Q: What surface of the target does the binder cover? The target is the chemotaxis protein CheW from Bacillaceae, and the binder is a 92-residue minibinder.

Target: MDQYVVFRLREEYFGVPIEQVHAIEKIPELTKIPQPPTYVSGMAELRGEVTTVIDLRKLLGIGEINHEHARALIVDIQGLRLGIMVDEAREVLNLDPSTIEDPPQMIGGIEKEYISGVSKQNERLLIVMNLEKVLNIKQVEEVKEVVEI

Starting design: SEEAEKLRKEIEELLSEVENEKAKEFIRKILENLEKGKFDEVLEYLKRLRNVDPIAYAKMYLLLLNSEAFPDSDKKFREFGLDPFDVFFYRQ

In silico complex, binder last:
Amino acid sequence: MDQYVVFRLREEYFGVPIEQVHAIEKIPELTKIPQPPTYVSGMAELRGEVTTVIDLRKLLGIGEINHEHARALIVDIQGLRLGIMVDEAREVLNLDPSTIEDPPQMIGGIEKEYISGVSKQNERLLIVMNLEKVLNIKQVEEVKEVVEI
Amino acid sequence: SEEAEKLRKEIEELLSEVENEKAKEFIRKILENLEKGKFDEVLEYLKRLRNVDPIAYAKMYLLLLNSEAFPDSDKKFREFGLDPFDVFFYRQ
């Protein structure tokens, strides 16, 4: 059994290995960045550090985060410390790795390239994602330029 | 209050899942101190829970983070030095 942080984007539930997530924080007021990449929402102080905040729905091309219950997942992606906004984050789930199956070509409006697998859990489908690989090489460079400003 | 009763039920549910007797003790103390409004004591027992049952700790942290019955939780956690997943982050 492995532990997964569960978060929601729109009507779908996602899981990431708990080791990829340092913390979960409420989203404070964001400081605007001039001419940012579309998926960068701004900067905020999270866990005592100024952190670049990314809208995961914009990054994945499925709209934008609904802030009503939104949370930031604090992660390291390719050496970058980021706050990843999701629509909701309330659960940690025990998941048997043997229940993880290959994903369909597309699920929840998200292409297979972003998805590590799928698992049926308690009458719902959990979409397993690897947050460490959600940014491509170009996007990593774009985020690095924001951080250096 | 409606939010306090919801949180109580969620904590009792977590308690039913836990097998470690020391962890159960700390969870009961967390609930007791929440009902008394002794939030500093809640944070202290939450820290102790982390040391004996990291999974129960992470689940309790998220219950508190997402409840209006534990106000300003994110600020309290930061000021007290708590992190929901620090015990898992360094396993690799």
């Amino acid at each position: 059994m492995d532990q997964y942080v569960v978060f929601r984007l729109r009507e779908e539930y996602f899981g990431v290995p708990i080791e990829q997530v340092h913390a979960i924080e409420k989203i404070p007021e964001l400081t605007k960045i001039p001419q940012p990449p579309t998926y960068v929402s701004g900067m905020a102080e999270l866990r005592g550090e100024v952190t670049t905040v990314i809208d995961l729905r914009k990054l994945l091309g499925i709209g934008e985060i609904n802030h009503e219950h939104a949370r930031a997942l604090i992660v390291d992606i390719q050496g970058l410390r980021l706050g990843i906004m999701v629509d909701e984050a309330r659960e940690v789930l025990n998941l048997d790795p043997s229940t993880i199956e290959d994903p369909p070509q597309m699920i929840g409006g998200i292409e297979k390239e972003y998805i590590s697998g799928v698992s049926k859990q308690n009458e719902r489908l959990l979409i397993v994602m690897n947050l460490e690989k959600v940014l491509n090489i170009k996007q990593v460079e774009e985020v690095k330029e924001v951080v250096e400003i | 209050s409606e939010e306090a009763e919801k949180l109580r039920k969620e904590i009792e549910e977590l308690l039913s899942e836990v097998e470690n007797e020391k962890a159960k003790e700390f969870i009961r103390k967390i609930l007791e101190n929440l009902e008394k409004g002794k939030f500093d004591e809640v944070l202290e027992y939450l820290k102790r829970l982390r040391n004996v049952d990291p999974i129960a700790y992470a689940k309790m942290y998220l219950l508190l983070l997402n409840s209006e019955a534990f106000p300003d939780s994110d600020k309290k956690f930061r000021e007290f030095g708590l992190d929901p997943f620090d015990v898992f982050f360094y396993r690799q």

A: It covers a patch made mostly of strands. The target's V5, I18, V21, A23, I24 and V92 offer nonpolar surface, bordered by polar and charged residues such as H22, K26, R47, R71 and R90. The binder meets it chiefly with helix 4 and a loop near the C-terminus. All structures and outcomes here are computer predictions, not measurements.

Q: The first trial makes the binder mutations L65Q and F85Q. L65 lies against the target's I24 and K26, while F85 nestles among V5, I18, V21, H22, A23, I24 and V92. What happens?

A: The pair is predicted to destabilize the complex severely, and no reliable binding arrangement emerges. Burying polar amides against nonpolar surface is probably costly, though the two effects can't be separated.

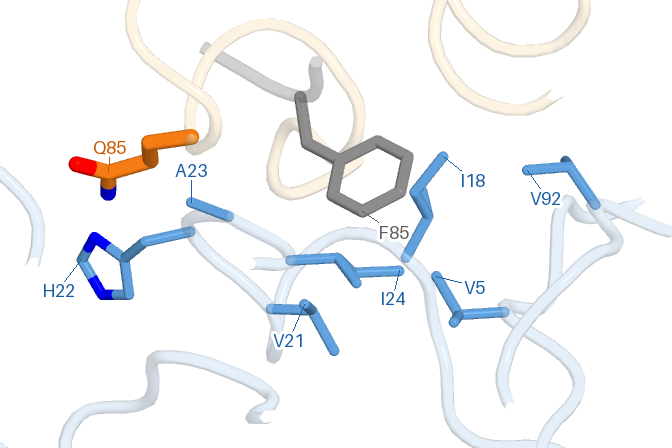
F85Q, overlaid on the starting pose, among the target's V5, I18, V21, I24 and V92, with the old side chain gray, the new one orange and target residues blue. In every panel, a dashed line is a polar contact in that particular model; the text goes by what most predictions agree on, which may be fewer bonds.

Q: What about N66S with F89Y? On helix 4, N66 hydrogen-bonds to the target's R71 and the backbone of A89, and touches R90. In the loop, F89 rests on the target's H22.

A: This ranks worse than the start, with an uncertain placement. Serine may be too short to make asparagine's bonds, but the tyrosine could also contribute.

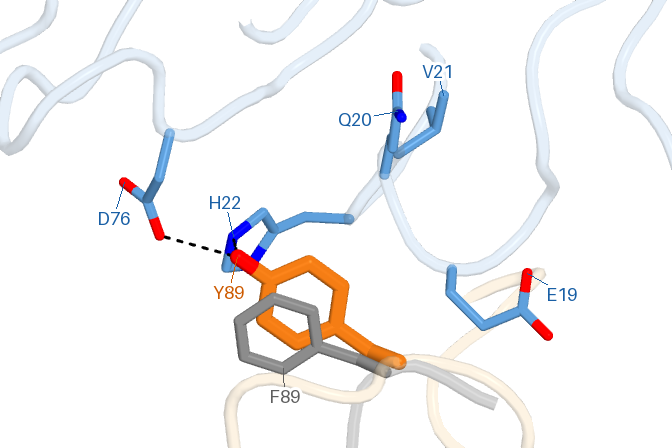
F89Y beside the target's E19, V21 and H22.

Q: Next come L62Y and L65F, both on helix 4. L62 touches the target's I24, R90 and E91, and L65 shares I24.

A: The variant is expected to be a much weaker binder, and the prediction can't place it with confidence. Two aromatic rings may crowd a surface that accommodates leucines.

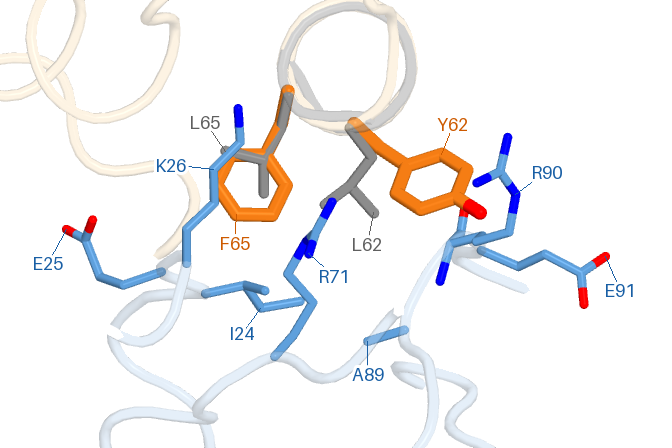
L62Y and L65F, overlaid on the starting pose, near the target's I24, K26, R90 and E91.

Q: How do I55Q and F85L fare? I55, on helix 4, touches the target's Q3, and F85 occupies the nonpolar patch.

A: They are computed to be highly unfavorable, with no dependable pose. Leucine keeps the hydrophobic character at 85 but may fill the space less well, and glutamine makes position 55 polar.

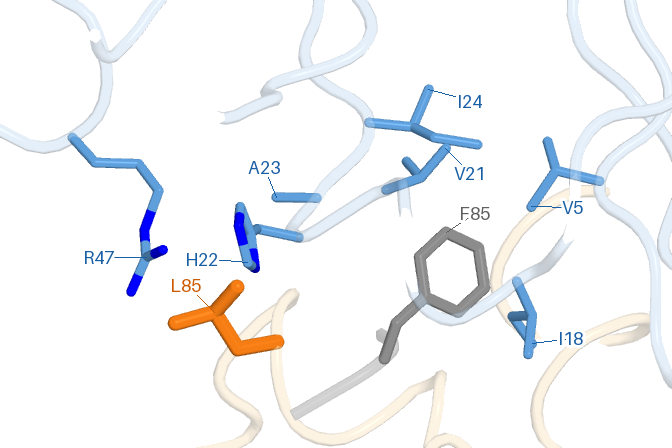
F85L among the target's V5, I18, V21, A23 and I24.

Q: And E10A with L65V? E10, on helix 1, only grazes the target's R90, while L65 covers I24 and K26.

A: This trial ranks far worse, and its pose is unresolved. Valine is shorter than leucine and less suited to helices, and alanine removes a negative charge near R90. Either could matter.

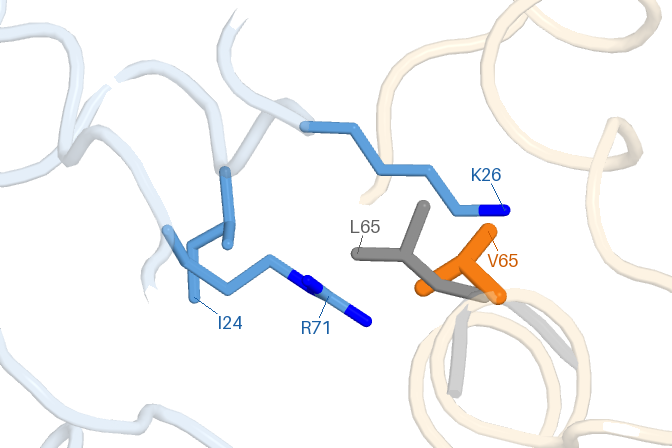
L65V, overlaid on the starting pose, near the target's I24, K26 and R71.

Q: Suppose that same L65 grows instead, in L65W with D83E. The loop's D83 forms a salt bridge with the target's R47.

A: That is predicted to diminish binding sharply, leaving no trustworthy arrangement. Since glutamate keeps the charge, the bulky tryptophan is the likelier culprit, though neither is tested alone.

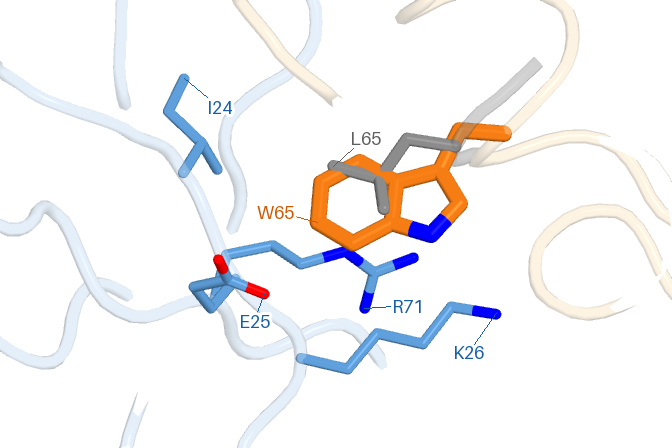
L65W near the target's I24, E25, K26 and R71.

Q: What of F85V and F88S? Both of these loop phenylalanines touch the target's I18, and F85 reaches across to V92.

A: The design is expected to be a weaker binder, and where it sits is unclear. The small replacements probably leave nonpolar surface uncovered.

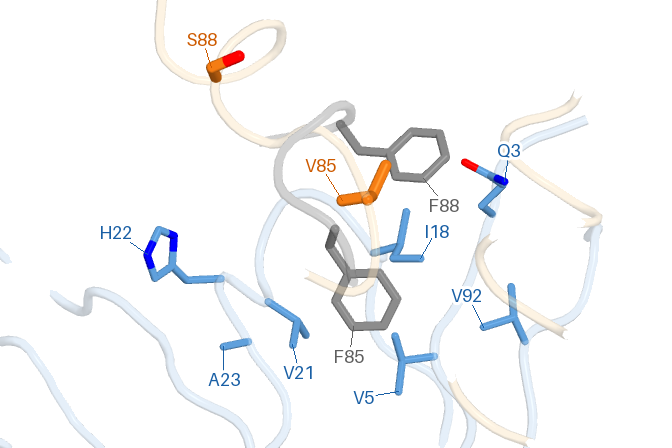
F85V and F88S near the target's V5, I18, V21 and V92.

Q: And if those same rings around I18 become charged, with F85R and F88E?

A: The result ranks far worse, without a credible pose. Charges are hard to strip of water, and a nonpolar patch likely offers little in return.

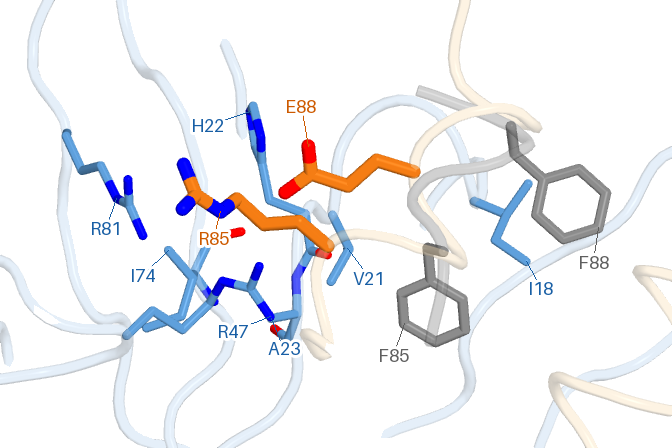
F85R and F88E, overlaid on the starting pose, near the target's I18, V21, H22 and A23.

Q: The next trial pairs I55L with F89H. I55 contacts the target's Q3, and F89 its H22.

A: These are predicted to stabilize the complex greatly, so this becomes the working design. L55 now leans on the target's V92, and the binder's F88 picks up Q3. H89 stays against H22, reaches E19 and hydrogen-bonds to the backbone of V21. Histidine plausibly suits this polar edge because it is a flat ring that can also hydrogen-bond, while leucine finds a nonpolar partner. The credit belongs to the pair.

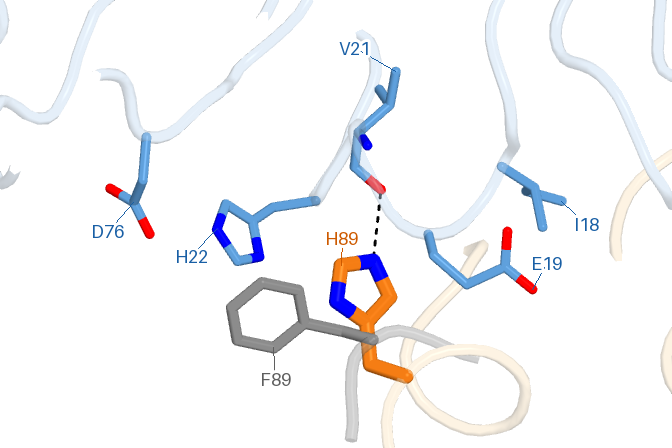
F89H beside the target's I18, E19, V21 and H22.

Q: On that working design, what do L62I and R78Y do? L62 touches the target's I24, R90 and E91. R78, on helix 5, initially paired with E25 but now has no stable partner.

A: They are computed to be unfavorable. Y78 reaches the target's R47, but I62 keeps only I24 and E91. R90 also loses the binder's N66, its salt bridge with E10 and its like-charged neighbor K6. Isoleucine's earlier branching may unsettle the fit around R90.

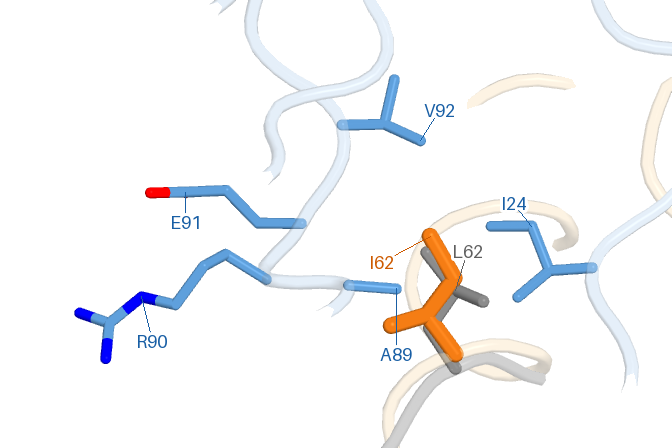
L62I near the target's I24, R90, E91 and V92.

Q: Now K59N and D83N. K59, on helix 4, lies against the target's V92, and D83 has its salt bridge with R47.

A: The combination is predicted to boost binding, and both mutations join the working design. N59 keeps touching V92 and hydrogen-bonds to its backbone. N83 trades the salt bridge for a hydrogen bond to the backbone of H22. The binder's L55 also gains L93, and A58 gains V92. Short amides seem well matched to exposed strand backbone and may let helix 4 settle closer, although their separate shares are unknown.

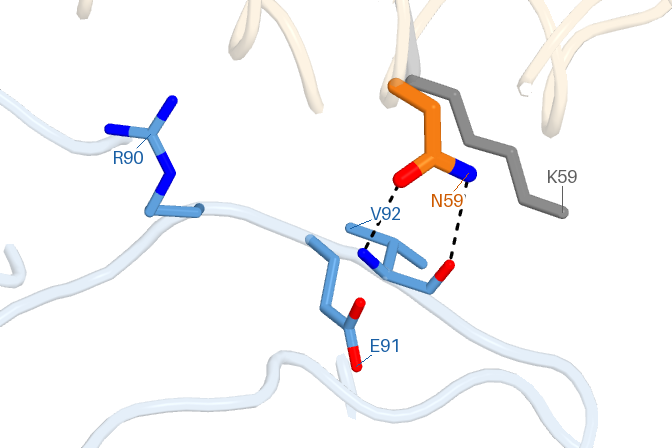
K59N beside the target's R90, E91 and V92.

Q: How about K76L and F88I? K76, on helix 5, has no lasting target contact, and F88 touches the target's Q3 and I18.

A: This ranks far worse than the working design. L76 makes no stable contact either, and I88 keeps I18 but loses Q3. The binder's L55 gains Q3 and F77 gains E25, but F85 loses V5, and hydrogen bonds from S73 to K26 and from L82's backbone to R47 disappear. The ring at 88 may help seat the whole loop.

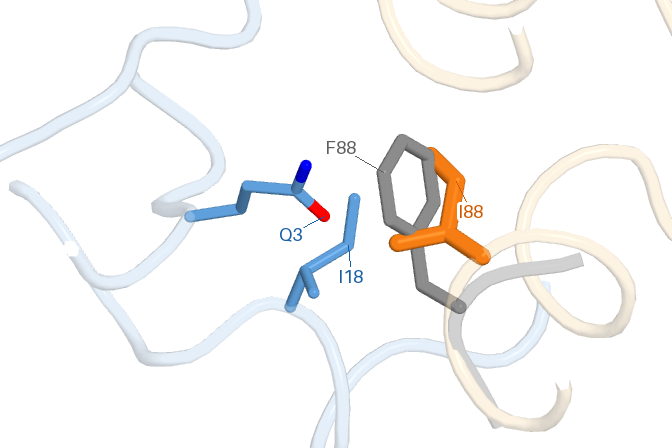
F88I near the target's Q3 and I18.

Q: Take N59R with R91F. N59 holds the target's V92. R91, near the binder's C-terminus, hydrogen-bonds to Q3 and forms a salt bridge with E19.

A: Binding is predicted to diminish. R59 retains the backbone bond but no longer nestles against V92, and F91 finds no regular partner. The binder's D74 gains K26, while L55 loses L93 and A58 loses V92. A long side chain at 59 may hold the helix away, and phenylalanine can't replace arginine's polar bonds.

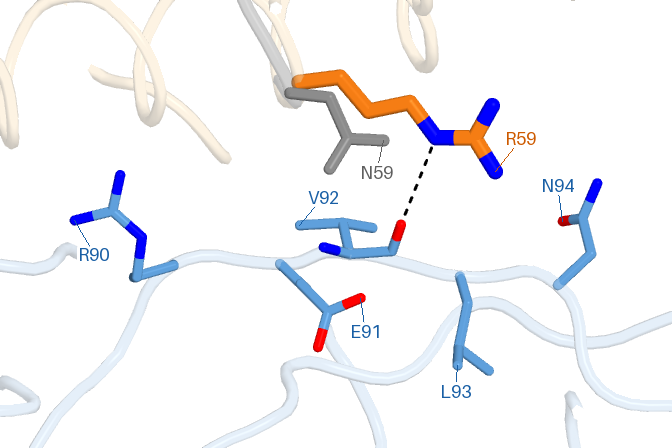
N59R near the target's E91, V92 and L93.

Q: What happens with F85L and F88I together? F85 spans the target's V5, I18, V21, A23, I24 and V92, and F88 covers Q3 and I18.

A: A much weaker binder is expected. L85 picks up H22 but loses I24 and V92, I88 loses Q3, and the binder's P84 leaves A23. Being hydrophobic appears insufficient without the reach of the rings.

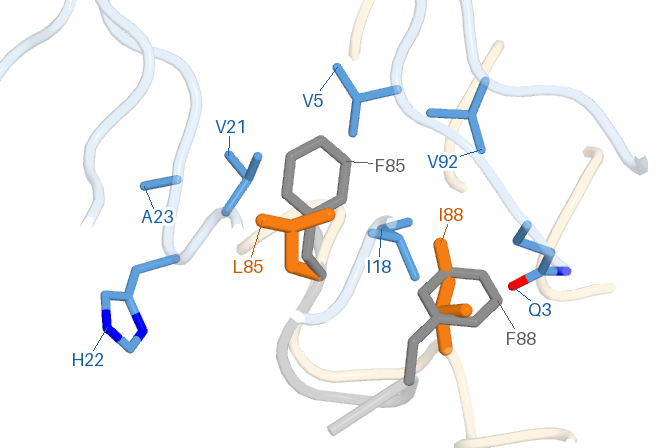
F85L and F88I near the target's Q3, V5, I18, V21 and V92.

Q: And F85L, in that same patch, paired with R78Y, where the arginine has no consistent partner?

A: The complex is predicted to be destabilized. L85 gains H22 and keeps I24 this time, but again loses V92, and P84 again leaves A23. Y78 and N83 touch the target's R47, and D74 touches K26. These additions apparently fail to offset a less well filled patch, though the tyrosine may carry its own cost.

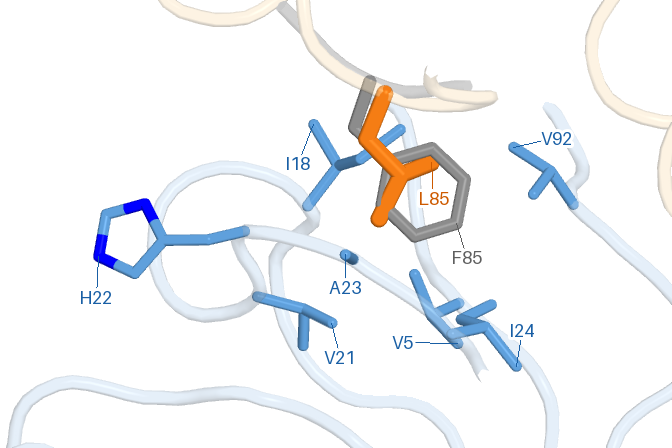
F85L among the target's V5, I18, V21, I24 and V92.

Q: What about L43M with R78Y? Neither L43, on helix 3, nor R78 is in sustained contact with the target.

A: The pair is computed to be strongly unfavorable. M43 stays out of contact, Y78 meets R47, and the binder shifts, separating L55 from L93, N66 from R90 and S73 from K26. Methionine might disturb the binder's own packing, but the contacts don't settle the cause.

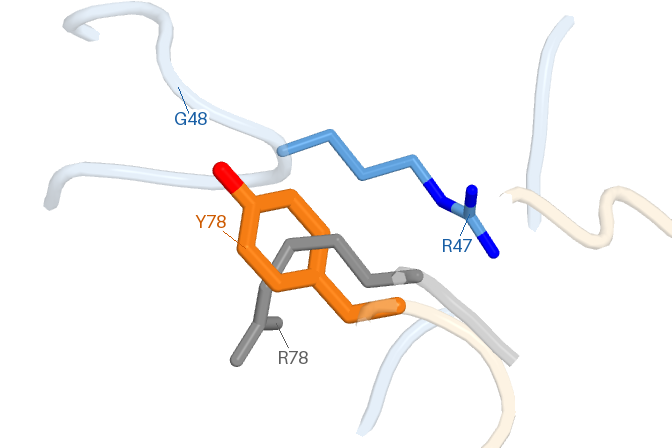
R78Y beside the target's R47 and G48.

Q: Consider L55Q and N66F. L55 rests on the target's V92 and L93, while N66 bonds to R71 and the backbone of A89.

A: They are predicted to diminish binding greatly, and no convincing pose is found. Each probably mismatches its site, putting an amide against nonpolar side chains and a hydrophobic ring where hydrogen bonds were.

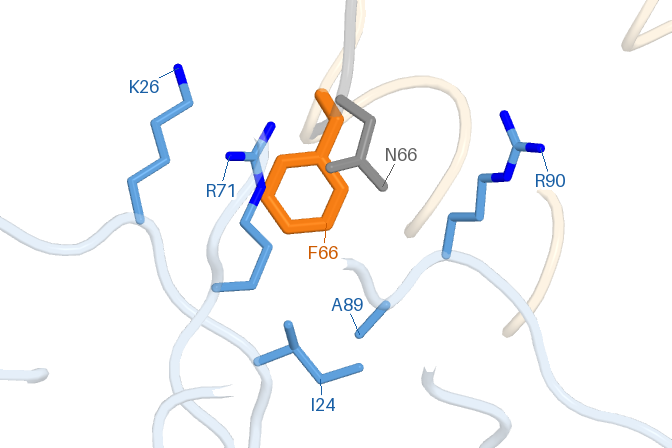
N66F near the target's R71, A89 and R90.

Q: And Y61Q with L62A, on helix 4? Y61 just brushes the target's R47, and L62 touches I24, R90 and E91.

A: This ranks far worse, with the placement in doubt. Alanine likely leaves a gap over I24, and losing the tyrosine may also affect the binder's fold.

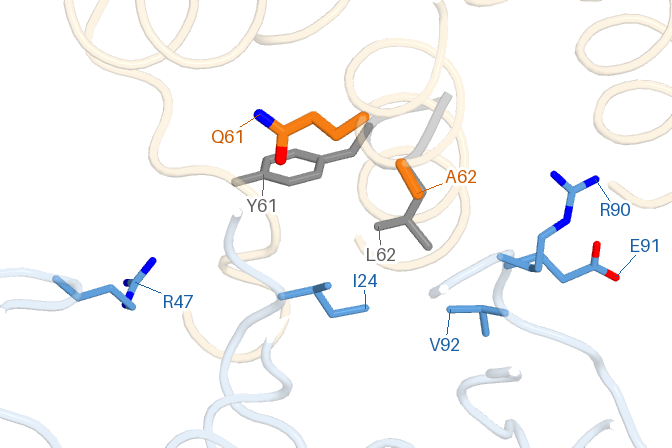
L62A and Y61Q near the target's I24, R47, R90 and E91.

Q: Which design is best overall?

A: The one carrying I55L, K59N, D83N and F89H. It ranks far better than the start, and its interface is predicted with confidence.

Final design: SEEAEKLRKEIEELLSEVENEKAKEFIRKILENLEKGKFDEVLEYLKRLRNVDPLAYANMYLLLLNSEAFPDSDKKFREFGLNPFDVFHYRQ

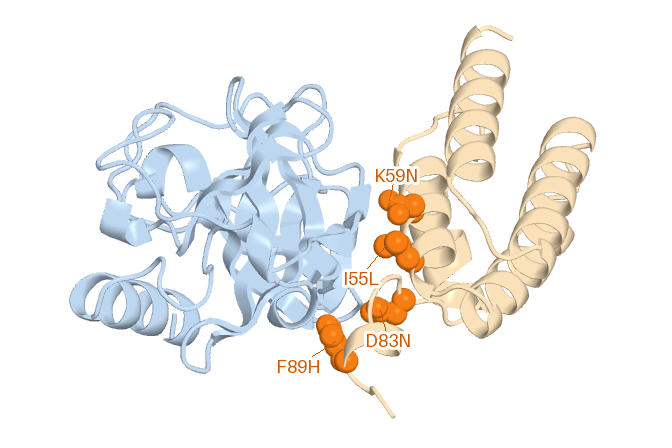
The final complex, with the target pale blue, the binder pale orange and side chains that differ from the start as orange spheres.

Q: So what does this target want from a binder?

A: The predictions favor a closely fitted hydrophobic center. On the binder, that means phenylalanine at 85 over the patch around the target's V5, I18 and V21, another at 88 against Q3 and I18, leucines at 62 and 65 over I24, and leucine at 55 against V92 and L93.

Around it, they favor compact side chains that hydrogen-bond to the target's backbone: asparagine at 59 for V92, at 66 for A89 and at 83 for H22, and histidine at 89 for I18 and V21. Arginine at 91 complements the target's E19.

They disfavor smaller or polar replacements for the phenylalanines at 85 and 88, reshaped side chains at 62 and 65, glutamine at 55, loss of the amide at 66 and tyrosine at 78. Every trial pairs two mutations, so each preference for a single position remains an inference.